# A nanobody against a Dictyostelium GSKIP domain: reading the interface, change by change

## The target and its site

The target is the GSKIP domain-containing protein from Dictyostelium, possibly one domain of it; its human relative is known for binding the kinase GSK3. Its sequence is: MNNFKEEIDDAINDIEYGVEKVELVLDHPISEINHVAVIKTNTKDNLELLIKMSLVDGYSIIEYINKTKDTQLEEGLDFQKSFDSLPNLLMYYSPEFQKQFGLKLFERLSNIKS

The binder is a nanobody, numbered sequentially along its chain rather than by an antibody scheme. The starting design is: QVQLVESGGGLVQAGGSLRLSCAASERTSSRFIMGWFRQAPGKEREFVAAIIWYEDSTDYADSVKGRFTISRDNNKNTISLQMNSLKPEDTAVYYCAAIRVRNGSLRGISYGHWGQGTQVTVSS

A model of the two together, with the target as the first chain:
């Protein structure tokens, strides 16, 4: 029985289509806290985010690496901001995730049957 | 439950413009996405445009990009579709839909009610 494990898996599955890579970070010191996990996400914007997932506090960025020298992306990062879901965090910070969300949404909407 | 009423359809010459409106019976939350679909005679219903939550993020079918603009009226529970440079192939019944995406997750998409539709006819 691991409801928290299932929530981690669901969060990863919710964004996998719109990023280069997403994975659970094992053995991070912060994950020693009960019901806290750390998720690493490489966005299609060449931004690597280390994201804290907490059942109590939601999702927030704890570290980043900007591989492109495009400082506009990192200037928008707010380490004090928390989100109620991983997709909402990425929608806020990752223009390429927003694009992929729209494309996937369009794909789903195009298959609606009357 | 959400009820949707489309308006603004009509007959227009090719190259002309029309503006469609869709009124929702209750205020949408930040989780709702509203969109336009259309169905031409003998074809399946197809996606036209959506406005993704209240931040005014939008997406369009390729066939209408650059010609159609979806927008939301902040003072009313309505969305609009401005259709410019209309072509005969845009002739269809246009439907409004309310789409809920729970927590930004595509696994949580639920489609609300469809309106009754409004006819747009573009003559050449």
């Amino acid at each position: 029985m691991n409801n928290f494990k299932e929530e981690i898996d669901d969060a990863i599955n919710d964004i996998e289509y719109g990023v280069e890579k997403v994975e659970l970070v094992l053995d991070h010191p912060i994950s020693e806290i009960n019901h806290v996990a750390v998720i690493k996400t490489n966005t299609k914007d060449n931004l690597e985010l280390l994201i804290k997932m907490s059942l109590v506090d939601g999702y927030s960025i704890i570290e980043y690496i900007n591989k492109t020298k495009d400082t506009q992306l990192e200037e928008g990062l707010d380490f004090q901001k928390s989100f109620d879901s991983l997709p909402n965090l990425l929608m806020y910070y990752s223009p390429e995730f927003q694009k992929q969300f729209g494309l996937k949404l369009f794909e789903r909407l195009s298959n609606i049957k009357s | 439950q959400v009820q949707l009423v489309e308006s603004g359809g009509g007959l227009v010459q090719a190259g002309g413009s029309l503006r469609l409106s869709c009124a929702a019976s209750e205020r949408t939350s930040s989780r709702f996405i509203m969109g336009w679909f259309r169905q031409a005679p003998g074809k399946e219903r197809e996606f036209v445009a959506a406005i993704i939550w209240y931040e005014d993020s939008t997406d369009y079918a390729d066939s209408v990009k650059g010609r159609f603009t979806i927008s939301r009226d902040n003072n009313k529970n309505t969305i609009s579709l401005q259709m410019n440079s209309l072509k005969p192939e845009d002739t269809a019944v246009y439907y409004c839909a309310a789409i809920r995406v729970r927590n930004g997750s595509l696994r949580g998409i639920s489609y609300g009610h469809w309106g009754q539709g409004t006819q747009v006819t573009v003559s050449s």

The site is mostly helical. Target residues F101, L105, F106 and L109 give it a greasy stretch, D10 and D14 an acidic one, K104 and R108 positive charges, and S85 and N88 a polar edge. The I112 to S114 tail lies nearby.

Every structure and outcome here is computed, not measured: a shift in binding means a shift in how a structure prediction model rates that variant's interface. Whether any of these designs binds in reality is unknown. Each step is tried on the baseline, the best design so far, and replaces it only if it does better.

## CDR3 and the neighboring CDR2

Step 1. Two CDR3 residues change together, L106→P and Y111→L. How does the pair compare with the starting design?

Prediction: The pair is disfavored by the calculation, and the baseline stays. In the baseline, L106 nestles against the target's Y17, F101, K104 and L105, and its backbone hydrogen-bonds to R108. Y111 rests on L109 and I112. The model finds no reliable placement for the variant, so its new contacts can't be read. Proline's smaller, rigid side chain probably fills the L106 site less well, but the two changes aren't separated.

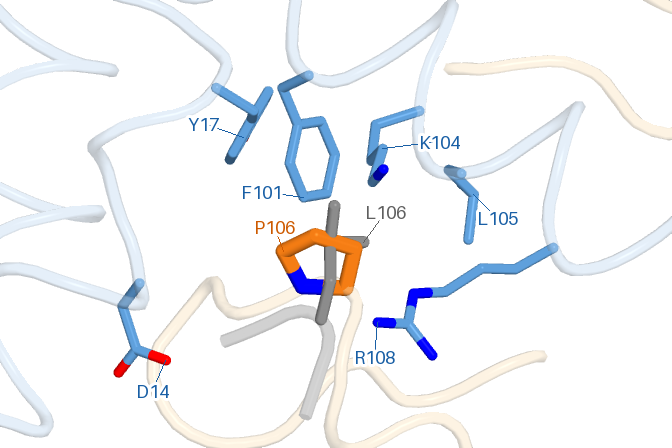
Close-up of L106→P with target residues D14, Y17, F101, K104, L105 and R108; the old side chain is gray, the new one orange and the target's residues blue. Only one of the repeated predictions is pictured each time, with dashes for its possible hydrogen bonds; some don't hold up in repeat predictions, and the text doesn't count them.

Step 2. G104→D gives a bare CDR3 position a short, negatively charged side chain. Does the target have a use for it?

Prediction: The modelled interaction gets stronger, and D104 joins the baseline. The glycine only grazes the target's P87, N88 and F101. The aspartate sits against P87, N88 and M91 and hydrogen-bonds to N88, while the binder's Y111 loses its contact with L109. A polar side chain beside polar N88 is a likely reason for the gain.

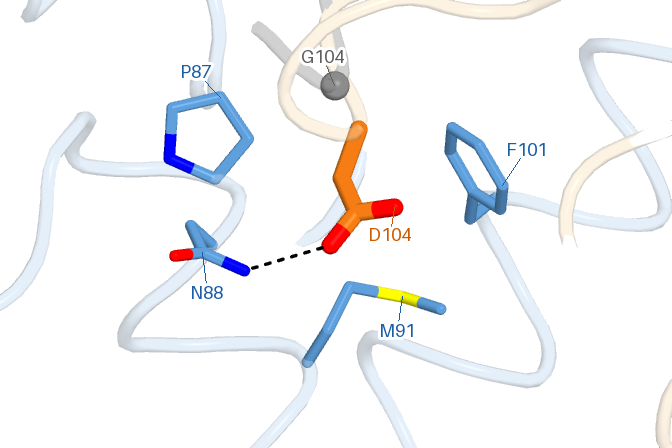
Close-up of G104→D with target residues P87, N88, M91 and F101.

Step 3. I52→Y swaps a mid-sized greasy CDR2 side chain for a larger aromatic one. Is there room?

Prediction: This change is strongly damaging in the model, so I52 remains. I52 lies against the target's F106 in the baseline, and the tyrosine variant gets no trustworthy pose. Tyrosine's bulk may be too much here, though without a pose that is only an inference.

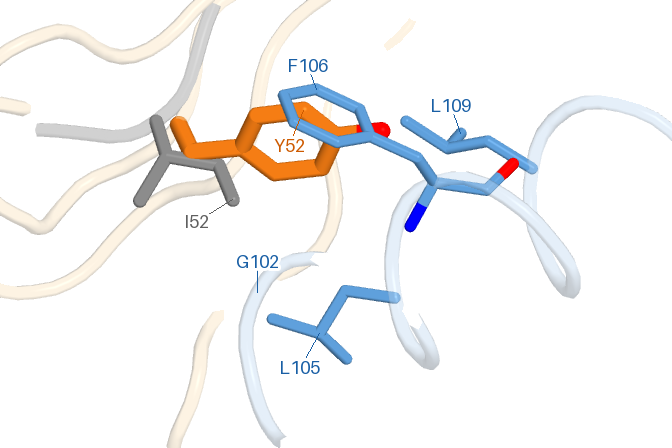
Close-up of I52→Y, laid onto the earlier design's pose, with target residues G102, L105, F106 and L109.

## The middle of CDR3 and the rim of CDR2

Step 4. R107→V removes a positive charge from CDR3 and leaves a small greasy side chain. What does that cost?

Prediction: A great deal; predicted binding is far weaker, and R107 stays in the baseline. R107 forms salt bridges with the target's D10 and D14 and lies against both. Valine has no charge to offer them, which probably contributes to the drop. The model gives no dependable view of what the valine does instead.

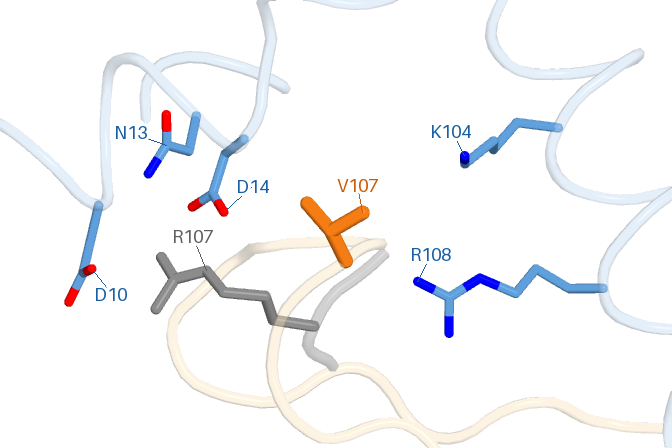
Close-up of R107→V with target residues D10, N13, D14, K104 and R108.

Step 5. L106→M exchanges one greasy CDR3 side chain for another of similar size. Does the target notice?

Prediction: Hardly. The change is tolerated, with no real shift either way, and L106 is kept. Methionine touches the same four target residues as leucine: Y17, F101, K104 and L105. Similar size and greasiness plausibly make the two interchangeable here.

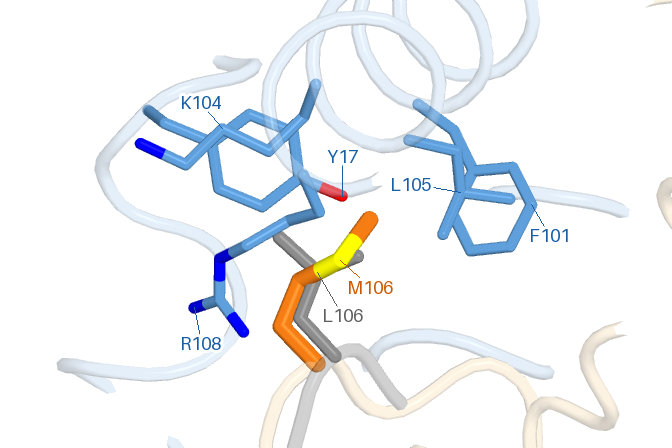
Close-up of L106→M with target residues Y17, F101, K104, L105 and R108.

Step 6. T58→K puts a long, positively charged side chain on CDR2. Does it find a partner?

Prediction: The calculation rates the variant level with the baseline, which keeps T58. Threonine makes only a slight contact with the target's F106, and lysine does no more. With no acidic partner engaged in the model, the added charge seems to bring nothing.

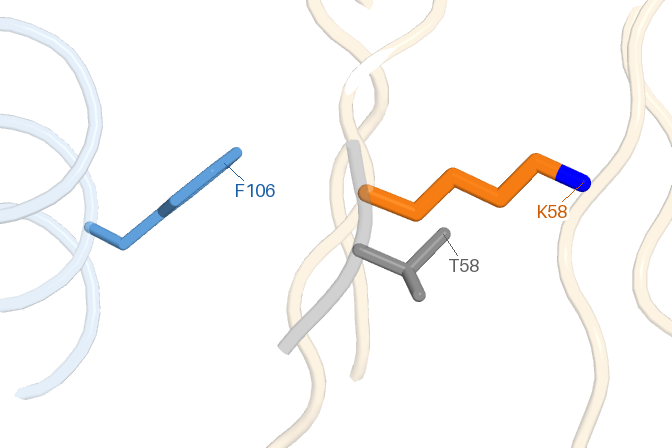
Close-up of T58→K with target residue F106.

## CDR1 and the CDR3 loop

Step 7. I33→W in CDR1 comes together with S105→N in CDR3. Can the interface absorb both larger side chains?

Prediction: The double variant underperforms badly in silico, and neither change is carried forward. I33 sits against the target's L105, and S105 hydrogen-bonds to D14. No confident arrangement emerges for the variant, so the fate of those contacts is unclear. Added bulk at one or both positions may be the problem; this step can't say which.

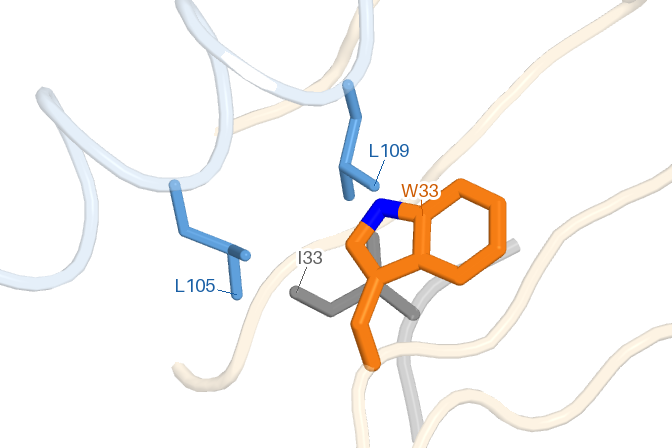
Close-up of I33→W with target residues L105 and L109.

Step 8. N103→G strips a CDR3 residue of its side chain. Is that side chain needed?

Prediction: The modelled interaction gets much weaker, so N103 stays. Its one steady contact is a hydrogen bond from its backbone to the target's S85, and glycine has a backbone too. The contacts therefore don't explain the loss directly. Glycine's extra flexibility may make the loop harder to hold in place, but the variant has no reliable pose to check.

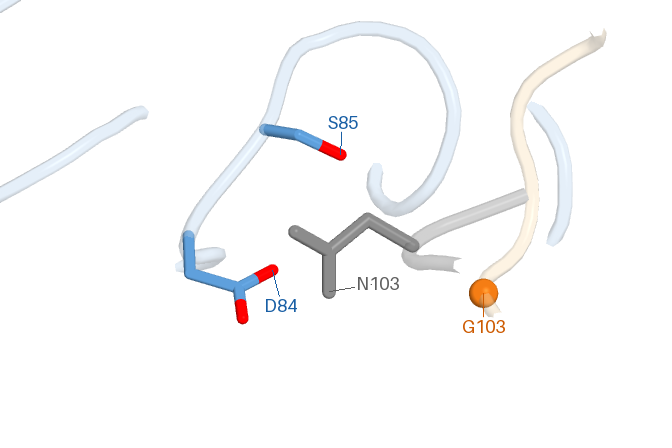
Close-up of N103→G with target residues D84 and S85.

## CDR2 facing the target's F106

Step 9. T58→V makes the CDR2 position greasier at nearly the same size. Does that help beside an aromatic residue?

Prediction: Not noticeably; predicted binding is about unchanged, and T58 stays. The threonine's faint contact with the target's F106 disappears, and the valine touches nothing steadily. So little contact is at stake that a flat result is unsurprising.

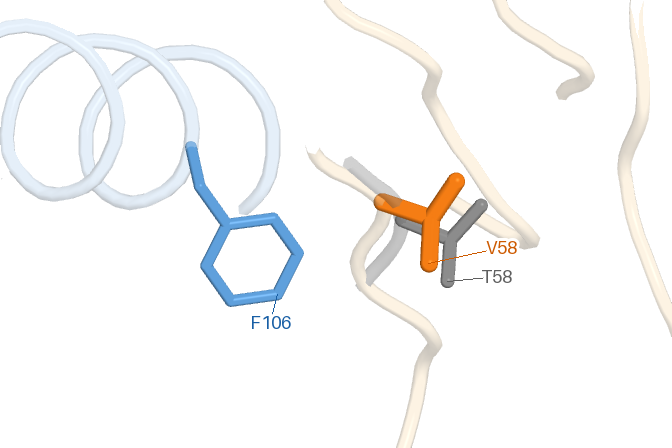
Close-up of T58→V with target residue F106.

Step 10. I52→M offers CDR2 a longer, still greasy side chain. Does longer reach pay?

Prediction: The change is tolerated but earns no advantage, so I52 is kept. Isoleucine rests on the target's F106, while methionine also reaches F101 and L105. The extra contacts don't translate into a better rating, and nothing in the modelled interface shows why.

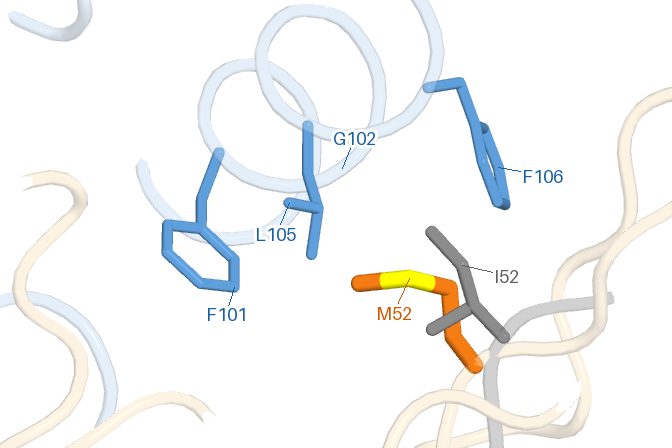
Close-up of I52→M with target residues F101, G102, L105 and F106.

## CDR3, from its tip to R107, and CDR2 residue 52

Step 11. R102→P replaces a long charged side chain with a compact, rigid one in CDR3. What follows at the interface?

Prediction: The variant outperforms the baseline in silico and replaces it, so P102 is carried forward. Neither R102 nor P102 touches the target steadily, so the differences lie elsewhere. The backbone of the binder's R45 gains a hydrogen bond to S114, and Y111 regains L109. Y54 loses its side chain's hydrogen bond to the backbone of the target's Q98. Proline's rigidity may steady the loop, an indirect effect the contacts can't prove.

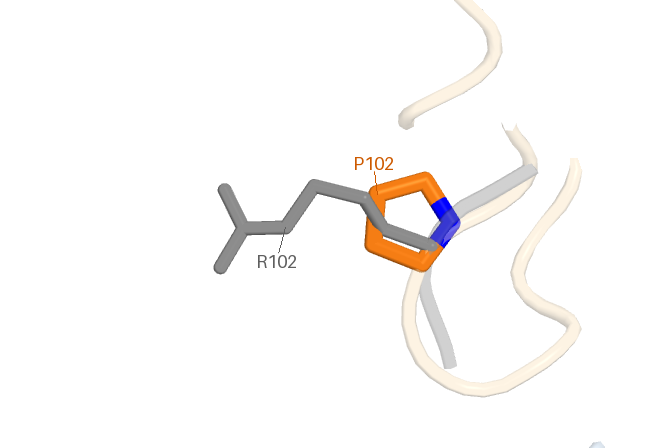
Close-up of R102→P; no target residue is close enough to be drawn.

Step 12. I52→E places a negative charge in CDR2 where a greasy side chain sits. How does the baseline take it?

Prediction: Very poorly: the change is heavily disfavored by the calculation, and I52 stays. In the baseline I52 lies against the target's L105 and F106. A charge next to those greasy residues could be costly, but the glutamate variant has no confident pose to test that idea.

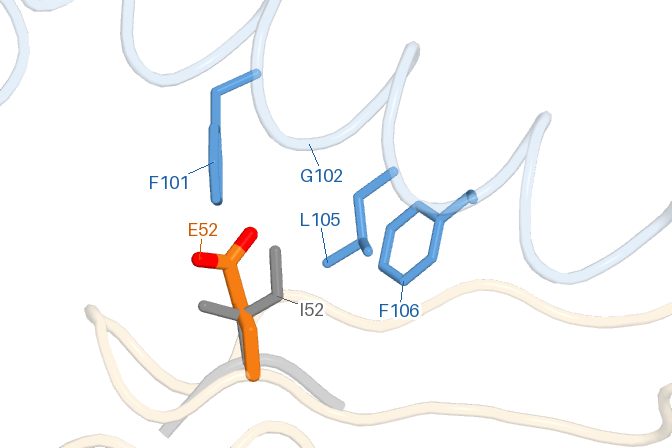
Close-up of I52→E, laid onto the earlier design's pose, with target residues F101, G102, L105 and F106.

Step 13. R107→M keeps a long side chain in CDR3 but drops its charge. Is length enough?

Prediction: Apparently not. The variant is predicted to be severely damaging, and R107 remains. The arginine holds salt bridges with the target's D10 and D14, which an uncharged methionine can't make. That loss is a reasonable explanation, though the model settles on no clear pose for the variant.

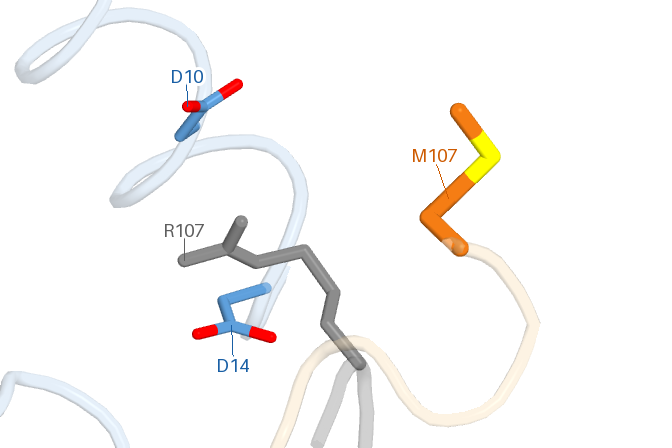
Close-up of R107→M, laid onto the earlier design's pose, with target residues D10 and D14.

Step 14. S105→N and R107→Y change two nearby CDR3 residues at once. Can polar and aromatic groups stand in for the originals?

Prediction: The pair is far weaker in predicted binding, and both original residues are kept. S105 hydrogen-bonds to the target's D14, and R107 forms salt bridges with D14 and D10. Tyrosine carries no positive charge for those acids, which may account for part of the drop. The share due to S105→N is unknown, and the variant's own contacts are unresolved.

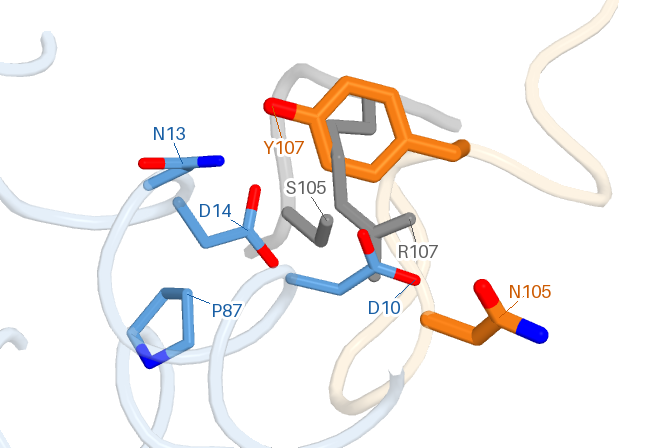
Close-up of R107→Y and S105→N, laid onto the earlier design's pose, with target residues D10, N13, D14 and P87.

## Across CDR2 and CDR3

Step 15. D59→Y in CDR2 is paired with Y111→V in CDR3: an aromatic residue arrives at one position and leaves another. What is the net effect?

Prediction: The pair is favored by the calculation, and both changes enter the baseline. D59 touches the target's F106; Y59 reaches G102 as well. V111 keeps I112 but gives up L109. Elsewhere, the binder's F47 gains F106, and N103 gains S85 and a backbone hydrogen bond to N88. I33 loses L105, A50 loses F106, and R45 loses its bond to S114. An aromatic ring probably suits F106 better than a charge does, but the two changes aren't tested apart.

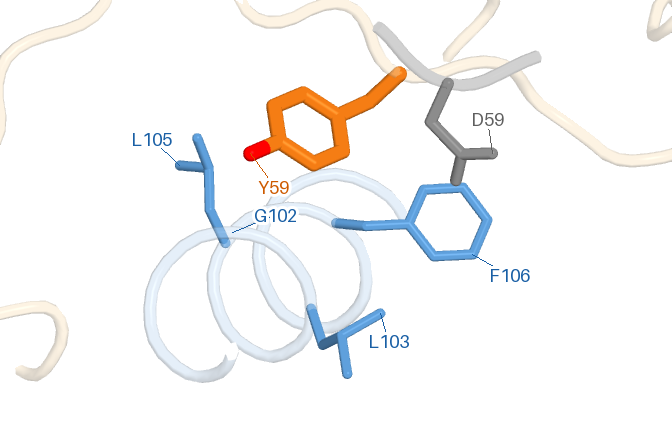
Close-up of D59→Y with target residues G102, L103, L105 and F106.

Step 16. R107→M is tried on the new baseline. Do the changed surroundings make the charge dispensable?

Prediction: No; the modelled interaction is far weaker, and R107 stays. Its salt bridges with the target's D10 and D14 vanish, leaving M107 with only a backbone hydrogen bond to R108. The binder's D104 gains contact with S85 but comes close to D84, another negative charge. Y59 loses F106, V101 loses F101, and N103's backbone loses S85. Losing the positive charge probably matters here, alongside this wider rearrangement.

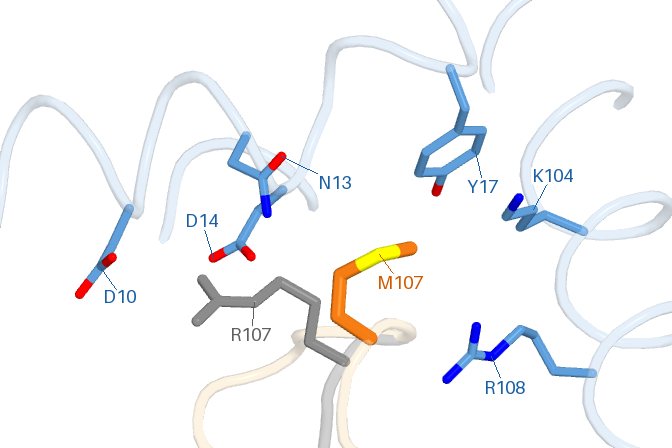
Close-up of R107→M with target residues D10, N13, D14, Y17, K104 and R108.

Step 17. I52→E is tried on the same baseline, which now has Y59 and V111. Where does a glutamate stand in CDR2 now?

Prediction: It is advantageous in the model, and E52 joins the baseline. Like I52, E52 rests against the target's L105. The binder's I33 gains contact with L105, while N103 gives up its packing against S85. These modest shifts don't explain the gain. Set beside step 12, the result suggests that the effect of this charge depends on the surrounding residues.

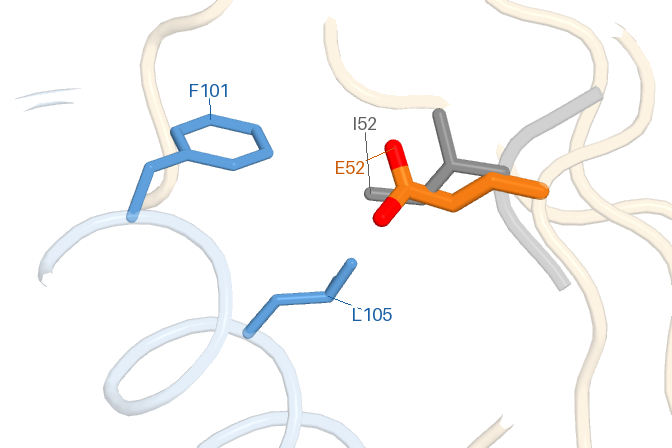
Close-up of I52→E with target residues F101 and L105.

## R107 and the target's acidic residues

Step 18. R107→M is tried with E52 in place. Is the positive charge still worth having?

Prediction: The variant rates about the same as the baseline, so R107 is retained without a clear advantage. In this baseline the arginine lies against the target's D10 and makes a salt bridge with D14. Methionine lies against N13 and D14 instead. Those replacement contacts may offset the lost charge pairing, so the need for arginine appears to depend on context.

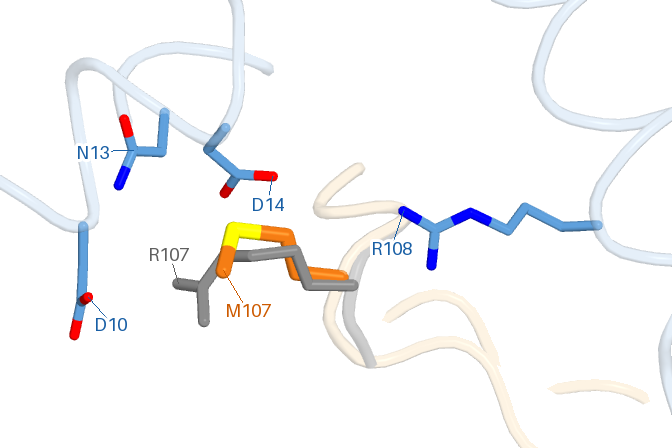
Close-up of R107→M with target residues D10, N13, D14 and R108.

Step 19. R107→D reverses the charge at this position. Can a negative side chain find other partners?

Prediction: It finds some, yet predicted binding is weaker and R107 stays. D107 hydrogen-bonds to the target's N13 and forms salt bridges with K104 and R108. The binder's R31 gains a salt bridge with D84, W53 gains F101, and Y54's side chain bonds to the backbone of M91. Against that, R31 and V101 lose F101, and N103's backbone loses S85. A negative charge near D10 and D14 is a likely burden.

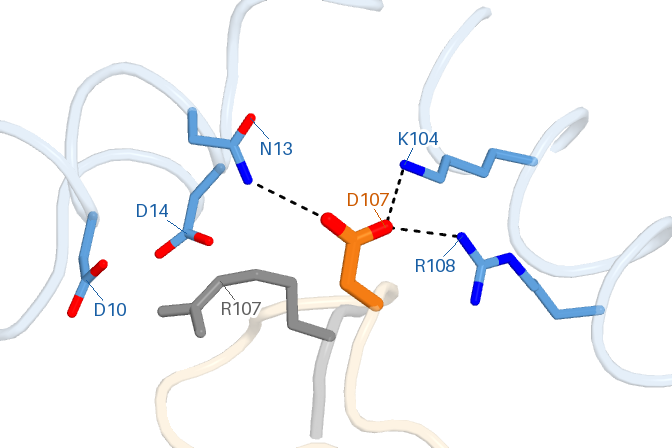
Close-up of R107→D with target residues D10, N13, D14, K104 and R108.

## What this target wants from a binder

The best design overall is the baseline from step 17. It carries G104→D, R102→P, D59→Y, Y111→V and I52→E, and its predicted binding is far stronger than the starting design's. Its sequence is: QVQLVESGGGLVQAGGSLRLSCAASERTSSRFIMGWFRQAPGKEREFVAAIEWYEDSTYYADSVKGRFTISRDNNKNTISLQMNSLKPEDTAVYYCAAIRVPNDSLRGISVGHWGQGTQVTVSS

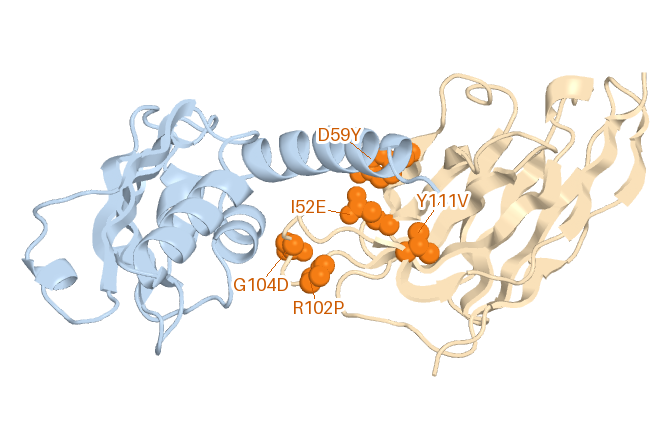
The whole final complex, with the target in pale blue, the binder in pale orange, and the side chains that differ from the start as orange spheres.

The predictions favor a CDR3 that does most of the work. Position 106 wants a mid-sized greasy side chain against F101 and L105: leucine and methionine do equally well, while proline fares worse alongside a second change. Position 104 favors aspartate, beside N88. Position 107 is safest as arginine, facing D10 and D14. Valine and aspartate do worse there, and methionine is tolerated only once E52 is present. N103 is better kept than cut to glycine, and P102 helps without touching the target.

In CDR2, tyrosine at 59 is favored together with valine at 111 in CDR3, their separate shares unknown. Position 52 depends on context: methionine is neutral, tyrosine is damaging, and glutamate helps only after that pair is in place. Position 58 matters little. I33 and S105 are best left alone, since the variants that alter them do badly, though always in combination with another change.

The broader advice the predictions favor is to match greasy side chains to the F101, L105 and L109 stretch, offer positive charge to D10 and D14, avoid unneeded bulk, and retest a rejected change when its surroundings change.